The antibody in this exercise covers a patch of helices and connecting loop on a helix-turn-helix protein from Nitrospirillum amazonense, a surface that mixes hydrophobic side chains with polar groups.

Target sequence: MIVSPRQIRAARGLLGWTRTELADRAVLSVTTVADIERNDVNPRASTLSAVILTLEKAGIEFLRADASGKGEGVRLTRHDL

Starting antibody Fv: VH: QVQLVQSGAEVKKPGSSVKVSCKASGGSSSTYAFSWVRQAPGQGLEWMGWINLVTGMANYAQKFQGRVIITADESSNTAYMELNSLKSEDTAVYYCAKPDPLPTDEDDDFPHLIFDIWGQGTMVTVSS VL: DIVLTQTPLSLPVSLGDQASISCRSSQSLQDSDGNSQLHWYLQKPGQSPKLLIYKVDQRASGVPDRFSGSGSGTDFTLKISRVEAEDLGVYFCSQSLFPPTITFGAGTKLELK

Backbone model:
């Protein structure tokens, strides 16, 4: 699945996480997370997977653009308090 | 003040498998990496691999690829190491270890794995 | 894999002696920030390893100042200014340079003459 840097920033925002909190859970440096979010690097597949899986484990669903014209997005799948 | 508590000693026959557990308790740790390191009697330390407790993604030392499976249960804060097709040379103490959450330098992509927290070790004896 | 070569493998001492242990790396351990990712562990008989020094010269919490580390690039040294009985055991150097492969030196046994 292709996930964009802006989807990652939005996902982190939905969780209320700092870059440091995301980096800690993904076992990456804060600099790596920041570079991914700025689109400043071409990360290894394993590095990008760590970020995506961390966010998905926390309840994020990444939405791809579809053929009907709806754009990419993110949503939080949990409805608990 | 994080403690790592490992499962008890095991005696195994050649060709069988062993699964050692390691549970983190007490204190708070911001790192989610568990590593496994073994030490044969009278020998040095060998790093076996590590796992991201949150994602379940594991990385293995080349020597152990294909024989070791490292898994995690985030809800119980427990990592597991399973070593298959045991041979007598696998007789060793198996340690789990976690890095202390040290500040990472700005230009590094990954936190460096520096093991400040070690379990008590689990002796695995492989004999016929 | 990065190979760490420790010398000596055995270091007999008397209490109060200065001790010096060498660790050489097959390639530079310097990361992108200029820090060398070389660490020292002490394993006392019957115990788990304990972190002693990280990133060449940073003492871990509770480690006495008689322990010091130095070096850069590929050559590193651990020094003990006055050996005490509690310092006896096996010293391992370790590298943590990414991509994530961790290696240890073979160990140096610090023992009484």
């Amino acid at each position: 699945m292709i996930v964009s840097p802006r989807q990652i920033r939005a996902a982190r925002g939905l969780l209320g996480w700092t870059r440091t909190e995301l980096a800690d859970r993904a076992v990456l440096s804060v600099t790596t997370v920041a570079d991914i979010e700025r689109n400043d690097v071409n990360p290894r597949a394993s590095t990008l997977s760590a970020v995506i899986l961390t966010l998905e484990k926390a309840g994020i669903e990444f939405l791809r653009a579809d053929a009907s014209g709806k754009g990419e997005g993110v949503r939080l799948t949990r409805h608990d308090l | 003040q994080v403690q790592l508590v490992q499962s008890g000693a095991e005696v195994k026959k050649p060709g069988s498998s062993v699964k050692v557990s390691c549970k983190a308790s007490g204190g708070s740790s911001s790192t989610y990496a568990f590593s496994w390191v073994r030490q044969a009697p009278g020998q040095g330390l060998e790093w076996m691999g590590w796992i991201n407790l949150v994602t379940g993604m594991a990385n293995y030392a080349q020597k152990f690829q294909g024989r070791v499976i490292i898994t995690a249960d985030e809800s119980s804060n427990t990592a597991y190491m399973e070593l298959n097709s045991l041979k007598s040379e696998d007789t060793a103490v198996y340690y789990c270890a976690k890095p202390d959450p040290l500040p990472t330098d700005e230009d590094d992509d990954f936190p460096h794995l520096i093991f400040d927290i070690w379990g008590q070790g689990t002796m695995v004896t492989v004999s016929s | 894999d990065i190979v760490l070569t420790q010398t000596p493998l055995s270091l007999p001492v008397s209490l109060g002696d200065q001790a010096s242990i060498s660790c050489r790396s097959s390639q530079s351990l310097q990361d992108s920030d200029g820090n060398s990712q070389l660490h020292w562990y002490l394993q006392k008989p019957g115990q788990s390893p304990k972190l002693l020094i990280y990133k060449v010269d940073q003492r871990a919490s509770g480690v006495p100042d008689r322990f010091s580390g130095s070096g850069s690039g590929t050559d590193f040294t651990l020094k003990i200014s006055r050996v005490e009985a509690e310092d006896l055991g096996v010293y391992f150097c370790s590298q943590s340079l990414f991509p994530p492969t961790i290696t240890f030196g073979a160990g140096t046994k610090l023992e009484l003459k």

All structures and binding effects here are computed predictions, not measurements. Numbering is sequential along each chain. H: and L: mark the antibody's heavy and light chains, and unprefixed residues belong to the target.

Initially, CDR-H1 and CDR-H2 cover Asp24 to Val27, CDR-H2 also reaches the helix bearing Leu53 and Thr54, and CDR-H3 runs along Val27 to Thr32. Each variant is compared with its parent, the best design so far.

## Variant 1

Problem: Is predicted binding worse or better with H:P111Y?

Solution: Better, and this becomes the parent. In CDR-H3, H:Pro111 packs against Val27 and Leu28, while tyrosine keeps only Val27. Nearby, H:Asp107 gains contact with Thr31 and H:Asp109 forms new hydrogen bonds to Ser29, as H:Asp108 loses its own. Removing the rigid proline may let the loop settle more favorably.

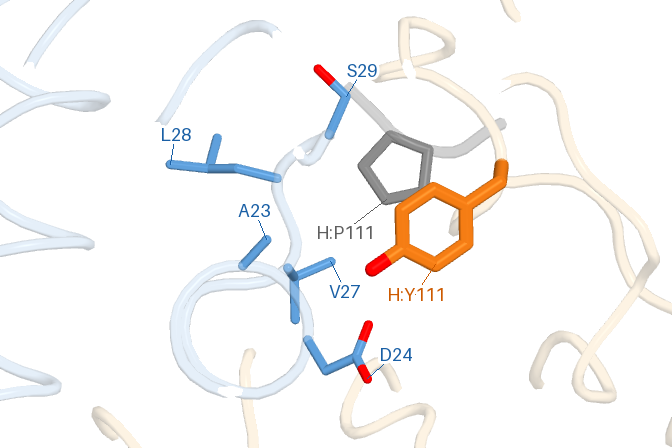
H:P111Y near Val27 and Leu28, with the old side chain gray, the new one orange and target residues blue. Here and below, any dashes link polar atoms that lie close in one sampled model; the description keeps to bonds found in a majority of the models.

## Variant 2

Problem: Predict which way H:Y32S with H:N52D shifts affinity.

Solution: Downward; affinity likely drops sharply. In the parent, H:Tyr32 of CDR-H1 lies against Asp24 and Arg25, while H:Asn52 of CDR-H2 hydrogen-bonds to the Arg25 backbone and touches Val27. The variant has no reliable pose. Serine lacks the ring and aspartate cannot donate asparagine's hydrogen bond, so either could be responsible.

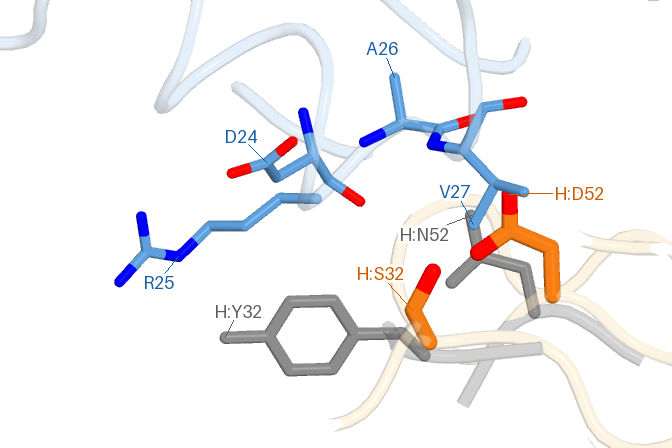
H:Y32S and H:N52D overlaid on the parent's pose, beside Asp24 to Val27.

## Variant 3

Problem: Does H:A33M leave the antibody binding better or worse than the parent in the model?

Solution: Far worse, by prediction. H:Ala33 in CDR-H1 sits against Val27, and with methionine the antibody cannot be placed confidently. Both side chains are hydrophobic, so the likely problem is lack of room.

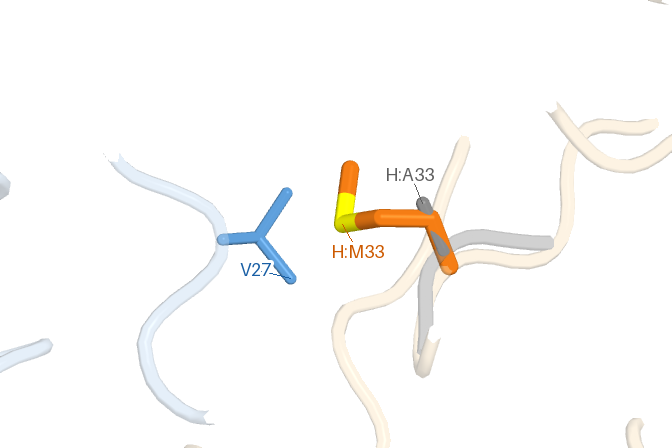
H:A33M overlaid on the parent's pose, next to Val27.

## Variant 4

Problem: What does H:Y32K with H:M57L do to the computed strength of the complex?

Solution: It weakens it greatly, leaving no dependable pose. Flexible lysine replaces the flat ring on Asp24 and Arg25, and branched leucine replaces the CDR-H2 methionine lying on Ser49 and Leu53. Either could spoil the fit.

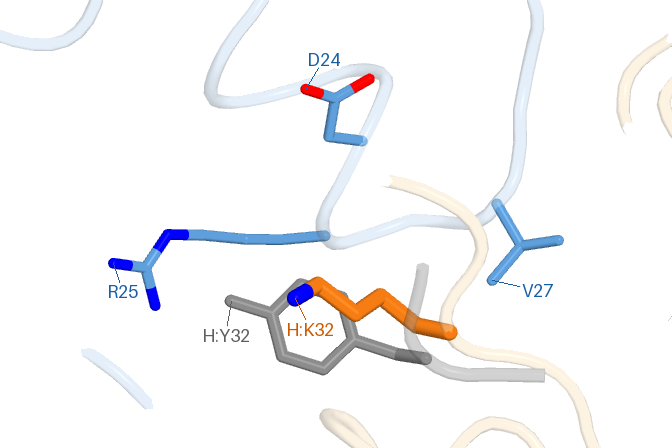
H:Y32K near Asp24, Arg25 and Val27.

## Variant 5

Problem: Is modelled binding worse or better with H:N52R and H:Y111W?

Solution: Much worse, and the binding mode becomes uncertain. Both parent residues touch Val27, and H:Asn52 also bonds to the Arg25 backbone. Two larger side chains may crowd this spot, though their effects cannot be separated.

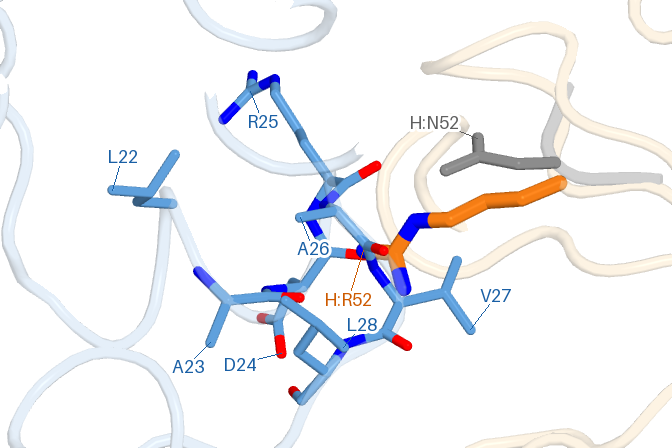
H:N52R overlaid on the parent's pose, among Leu22 to Leu28.

## Variant 6

Problem: Which way should affinity move with H:N52K and H:T55S?

Solution: Steeply downward, in the prediction, with no convincing pose. Lysine is probably too long to reproduce asparagine's bond to the Arg25 backbone. Serine lacks a methyl group that may help H:Thr55 pack on Leu53 and Thr54.

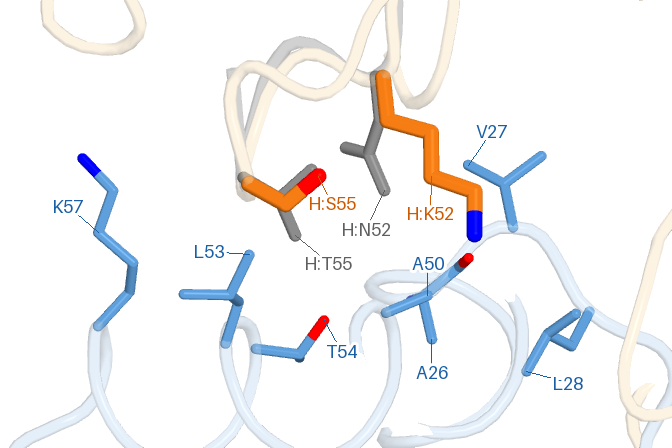
H:N52K and H:T55S overlaid on the parent's pose, near Val27, Leu53 and Thr54.

## Variant 7

Problem: Is the antibody expected to bind better or worse with H:Y32L and H:D108Y?

Solution: Far worse, and no pose emerges clearly. Leucine offers grease but no flat face for Asp24 and Arg25. H:Asp108 only grazes Ser29, yet a bulky tyrosine there might also disturb CDR-H3.

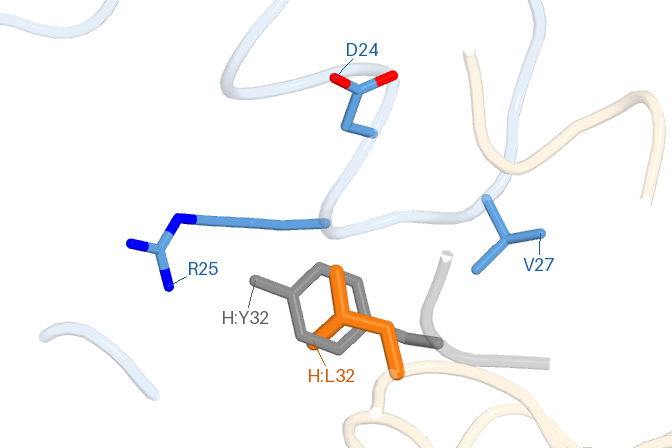
H:Y32L beside Asp24, Arg25 and Val27.

## Variant 8

Problem: What does H:Y32N with H:Y111F do to the predicted strength of the complex?

Solution: It weakens it. H:Asn32 trades tyrosine's packing on Asp24 and Arg25 for a hydrogen bond to the Asp24 backbone. H:Phe111 keeps Val27 and adds Leu28. The new contacts seemingly fail to repay the loss of the ring at H:32, though neither mutation is tested alone.

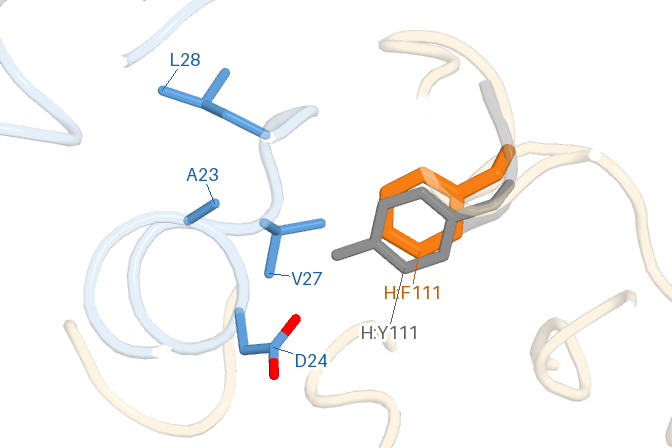
H:Y111F near Ala23, Asp24, Val27 and Leu28.

## Variant 9

Problem: Is computed binding worse or better with H:Y32I and H:D109P?

Solution: Much worse, without a trustworthy pose. Isoleucine removes the ring from Asp24 and Arg25. Proline cannot make the side-chain hydrogen bonds available to H:Asp109, which engages Ser29 and Thr32, and it also constrains the loop. Both are plausible causes.

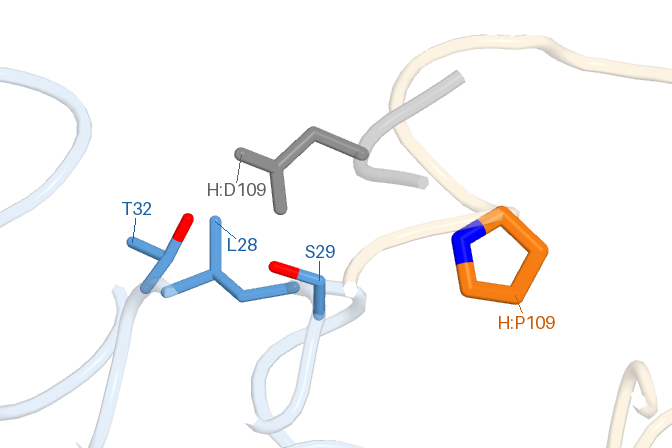
H:D109P overlaid on the parent's pose, by Leu28, Ser29 and Thr32.

## Variant 10

Problem: Predict how H:S30G with H:Y111N shifts affinity.

Solution: In neither direction; affinity is likely unchanged, and the parent stays. Glycine, like serine, just brushes Asp24. H:Asn111 loses the Val27 contact, and H:Asp107 moves from Thr31 to Ser29. This suggests that the earlier gain at H:111 owes more to removing proline than to adding a ring.

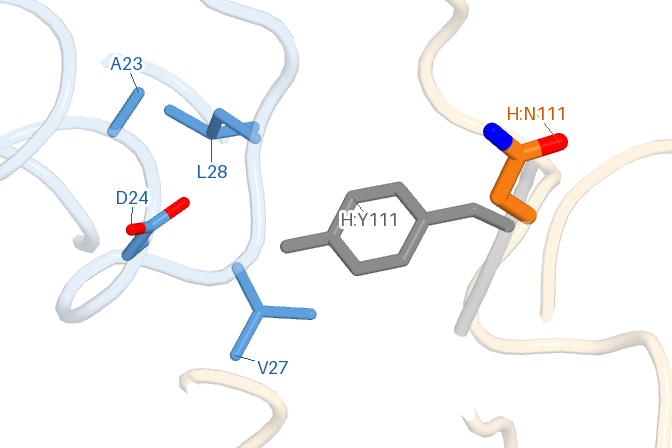
H:Y111N near Ala23, Asp24, Val27 and Leu28.

## Variant 11

Problem: Do H:V54F and H:F115M leave predicted binding better or worse than the parent's?

Solution: Better, and both are carried forward. In CDR-H2, H:Val54 touches only Arg25. Phenylalanine also reaches Trp17, Thr54, Lys57 and Ala58, and its backbone hydrogen-bonds to Lys57. H:115 in CDR-H3 has no lasting target contact before or after.

The pose shifts: L:Asp33 gains a hydrogen bond to Thr31, while H:Asp107 leaves Thr31 and H:Asp109 loses its Ser29 bonds. A ring nestling against tryptophan and the nonpolar stems of arginine and lysine is the likeliest explanation for the gain, although H:Met115 may contribute.

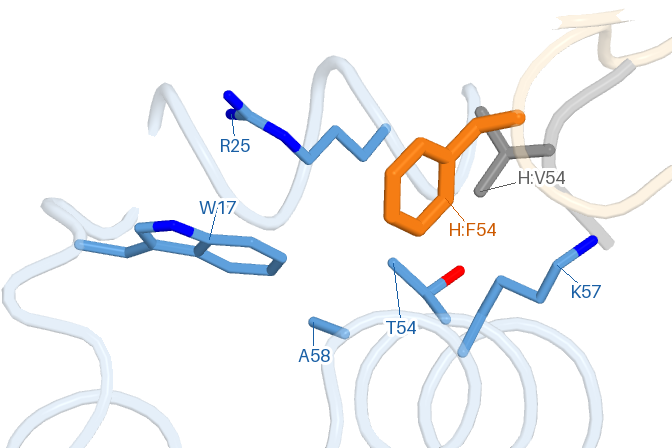
H:V54F among Trp17, Arg25, Thr54, Lys57 and Ala58.

## Variant 12

Problem: What does H:T31N do to the modelled strength of the complex?

Solution: Nothing notable, so the parent is kept. Neither polar side chain at this CDR-H1 position steadily touches the target. The bond from L:Asp33 to Thr31 disappears at no apparent cost.

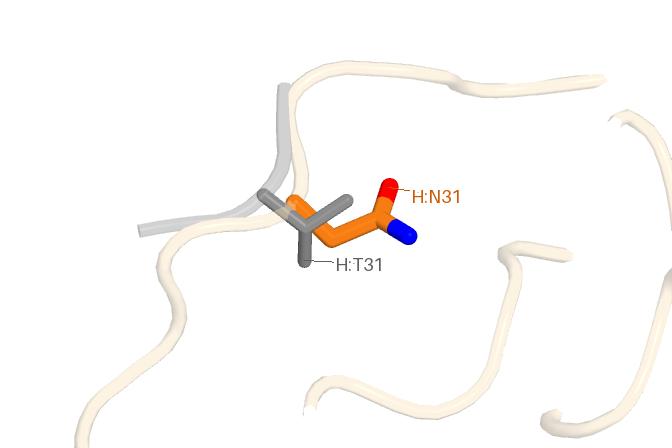
H:T31N, with no target residue close enough to show.

## Variant 13

Problem: Is predicted binding worse or better with H:Y32E?

Solution: Worse. Glutamate still packs on Arg25, as tyrosine does in this parent, but the pose shifts and L:Asp33 loses its bond to Thr31. Opposite charges look attractive on paper, yet this single mutation suggests that the ring's broad face suits Arg25 better.

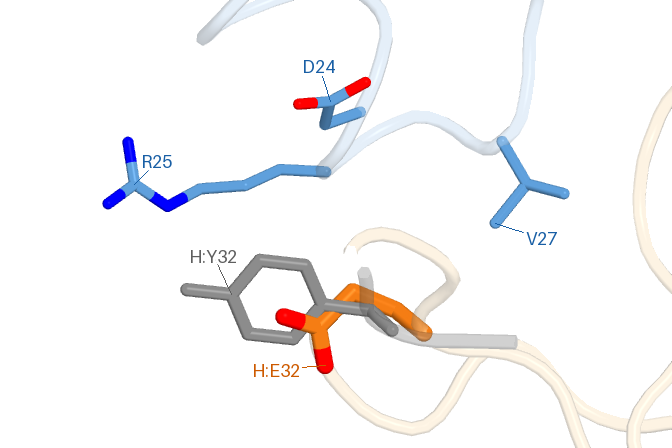
H:Y32E beside Asp24, Arg25 and Val27.

## Variant 14

Problem: Which way is affinity expected to move with L:Q37E?

Solution: Neither; it is likely about equal, and the parent remains. This CDR-L1 position has no stable target contact, neutral or charged. Elsewhere H:Asp108 meets Val30, and L:Phe98 meets Leu28 and Thr47, without a computed benefit.

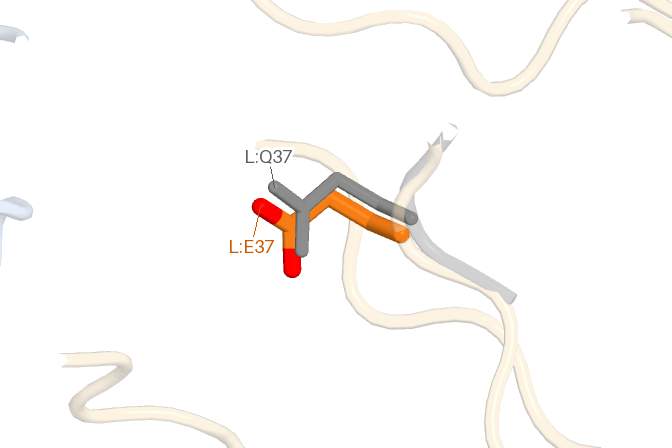
L:Q37E with the parent overlaid on the new pose and no target residue close enough to show.

## Variant 15

Problem: Do H:P99R and L:L29H leave the antibody binding better or worse in the model?

Solution: Better, by prediction, and both are kept. Neither H:99 in CDR-H3 nor L:29 in CDR-L1 holds a contact with the target, before or after. However, H:Asp107 gains hydrogen bonds to the Val30 and Thr31 backbones and the Thr31 side chain, while L:Asp33 releases Thr31. Loop reshaping is plausible, but the contacts cannot say which mutation is responsible.

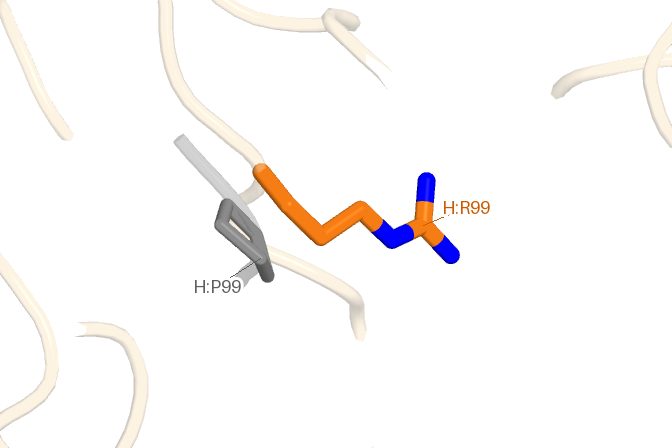
H:P99R, with no target residue close enough to show.

## What the predictions favor

The best design is variant 15, carrying H:P99R, H:P111Y, H:V54F, H:F115M and L:L29H. Its interface is confidently modelled, and it is predicted to bind far better than the starting antibody.

Final sequence: VH: QVQLVQSGAEVKKPGSSVKVSCKASGGSSSTYAFSWVRQAPGQGLEWMGWINLFTGMANYAQKFQGRVIITADESSNTAYMELNSLKSEDTAVYYCAKRDPLPTDEDDDFYHLIMDIWGQGTMVTVSS VL: DIVLTQTPLSLPVSLGDQASISCRSSQSHQDSDGNSQLHWYLQKPGQSPKLLIYKVDQRASGVPDRFSGSGSGTDFTLKISRVEAEDLGVYFCSQSLFPPTITFGAGTKLELK

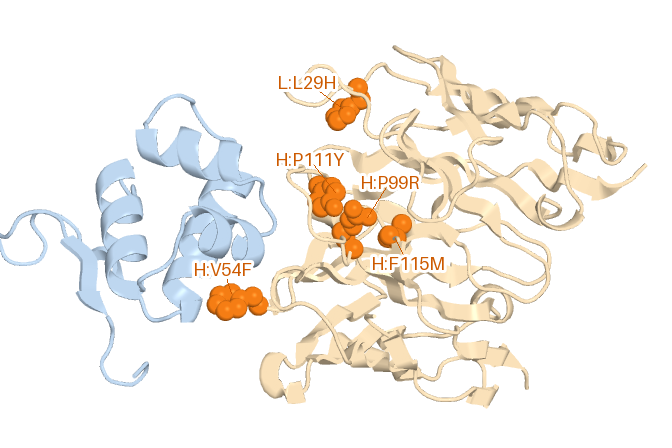
The final complex, with the target pale blue, the antibody pale orange and mutated side chains as orange spheres.

The predictions favor aromatic rings around Arg25: H:Tyr32, which also covers Asp24, and H:Phe54, which extends to Trp17, Thr54 and Lys57. Val27 suits a small residue at H:33, alongside H:Trp50 and H:Asn52, whose compact amide can bond to the Arg25 backbone. H:Thr55 and H:Met57 supply packing on Leu53.

From Ser29 to Thr32, the target offers backbone groups and hydroxyls that suit hydrogen-bond acceptors, here H:Asp107 and H:Asp109. H:His112 packs on Asp24, Val27 and Leu28 and bonds to the Leu28 backbone, while L:Phe98 rests on Arg44. H:111 appears more forgiving, and mutations away from the contact surface may help by shaping CDR-H3.

The clearest things to avoid are bulk at H:33 and giving up the ring at H:32. Charged residues at H:52 and proline at H:109 also look risky, though each appears only alongside another mutation.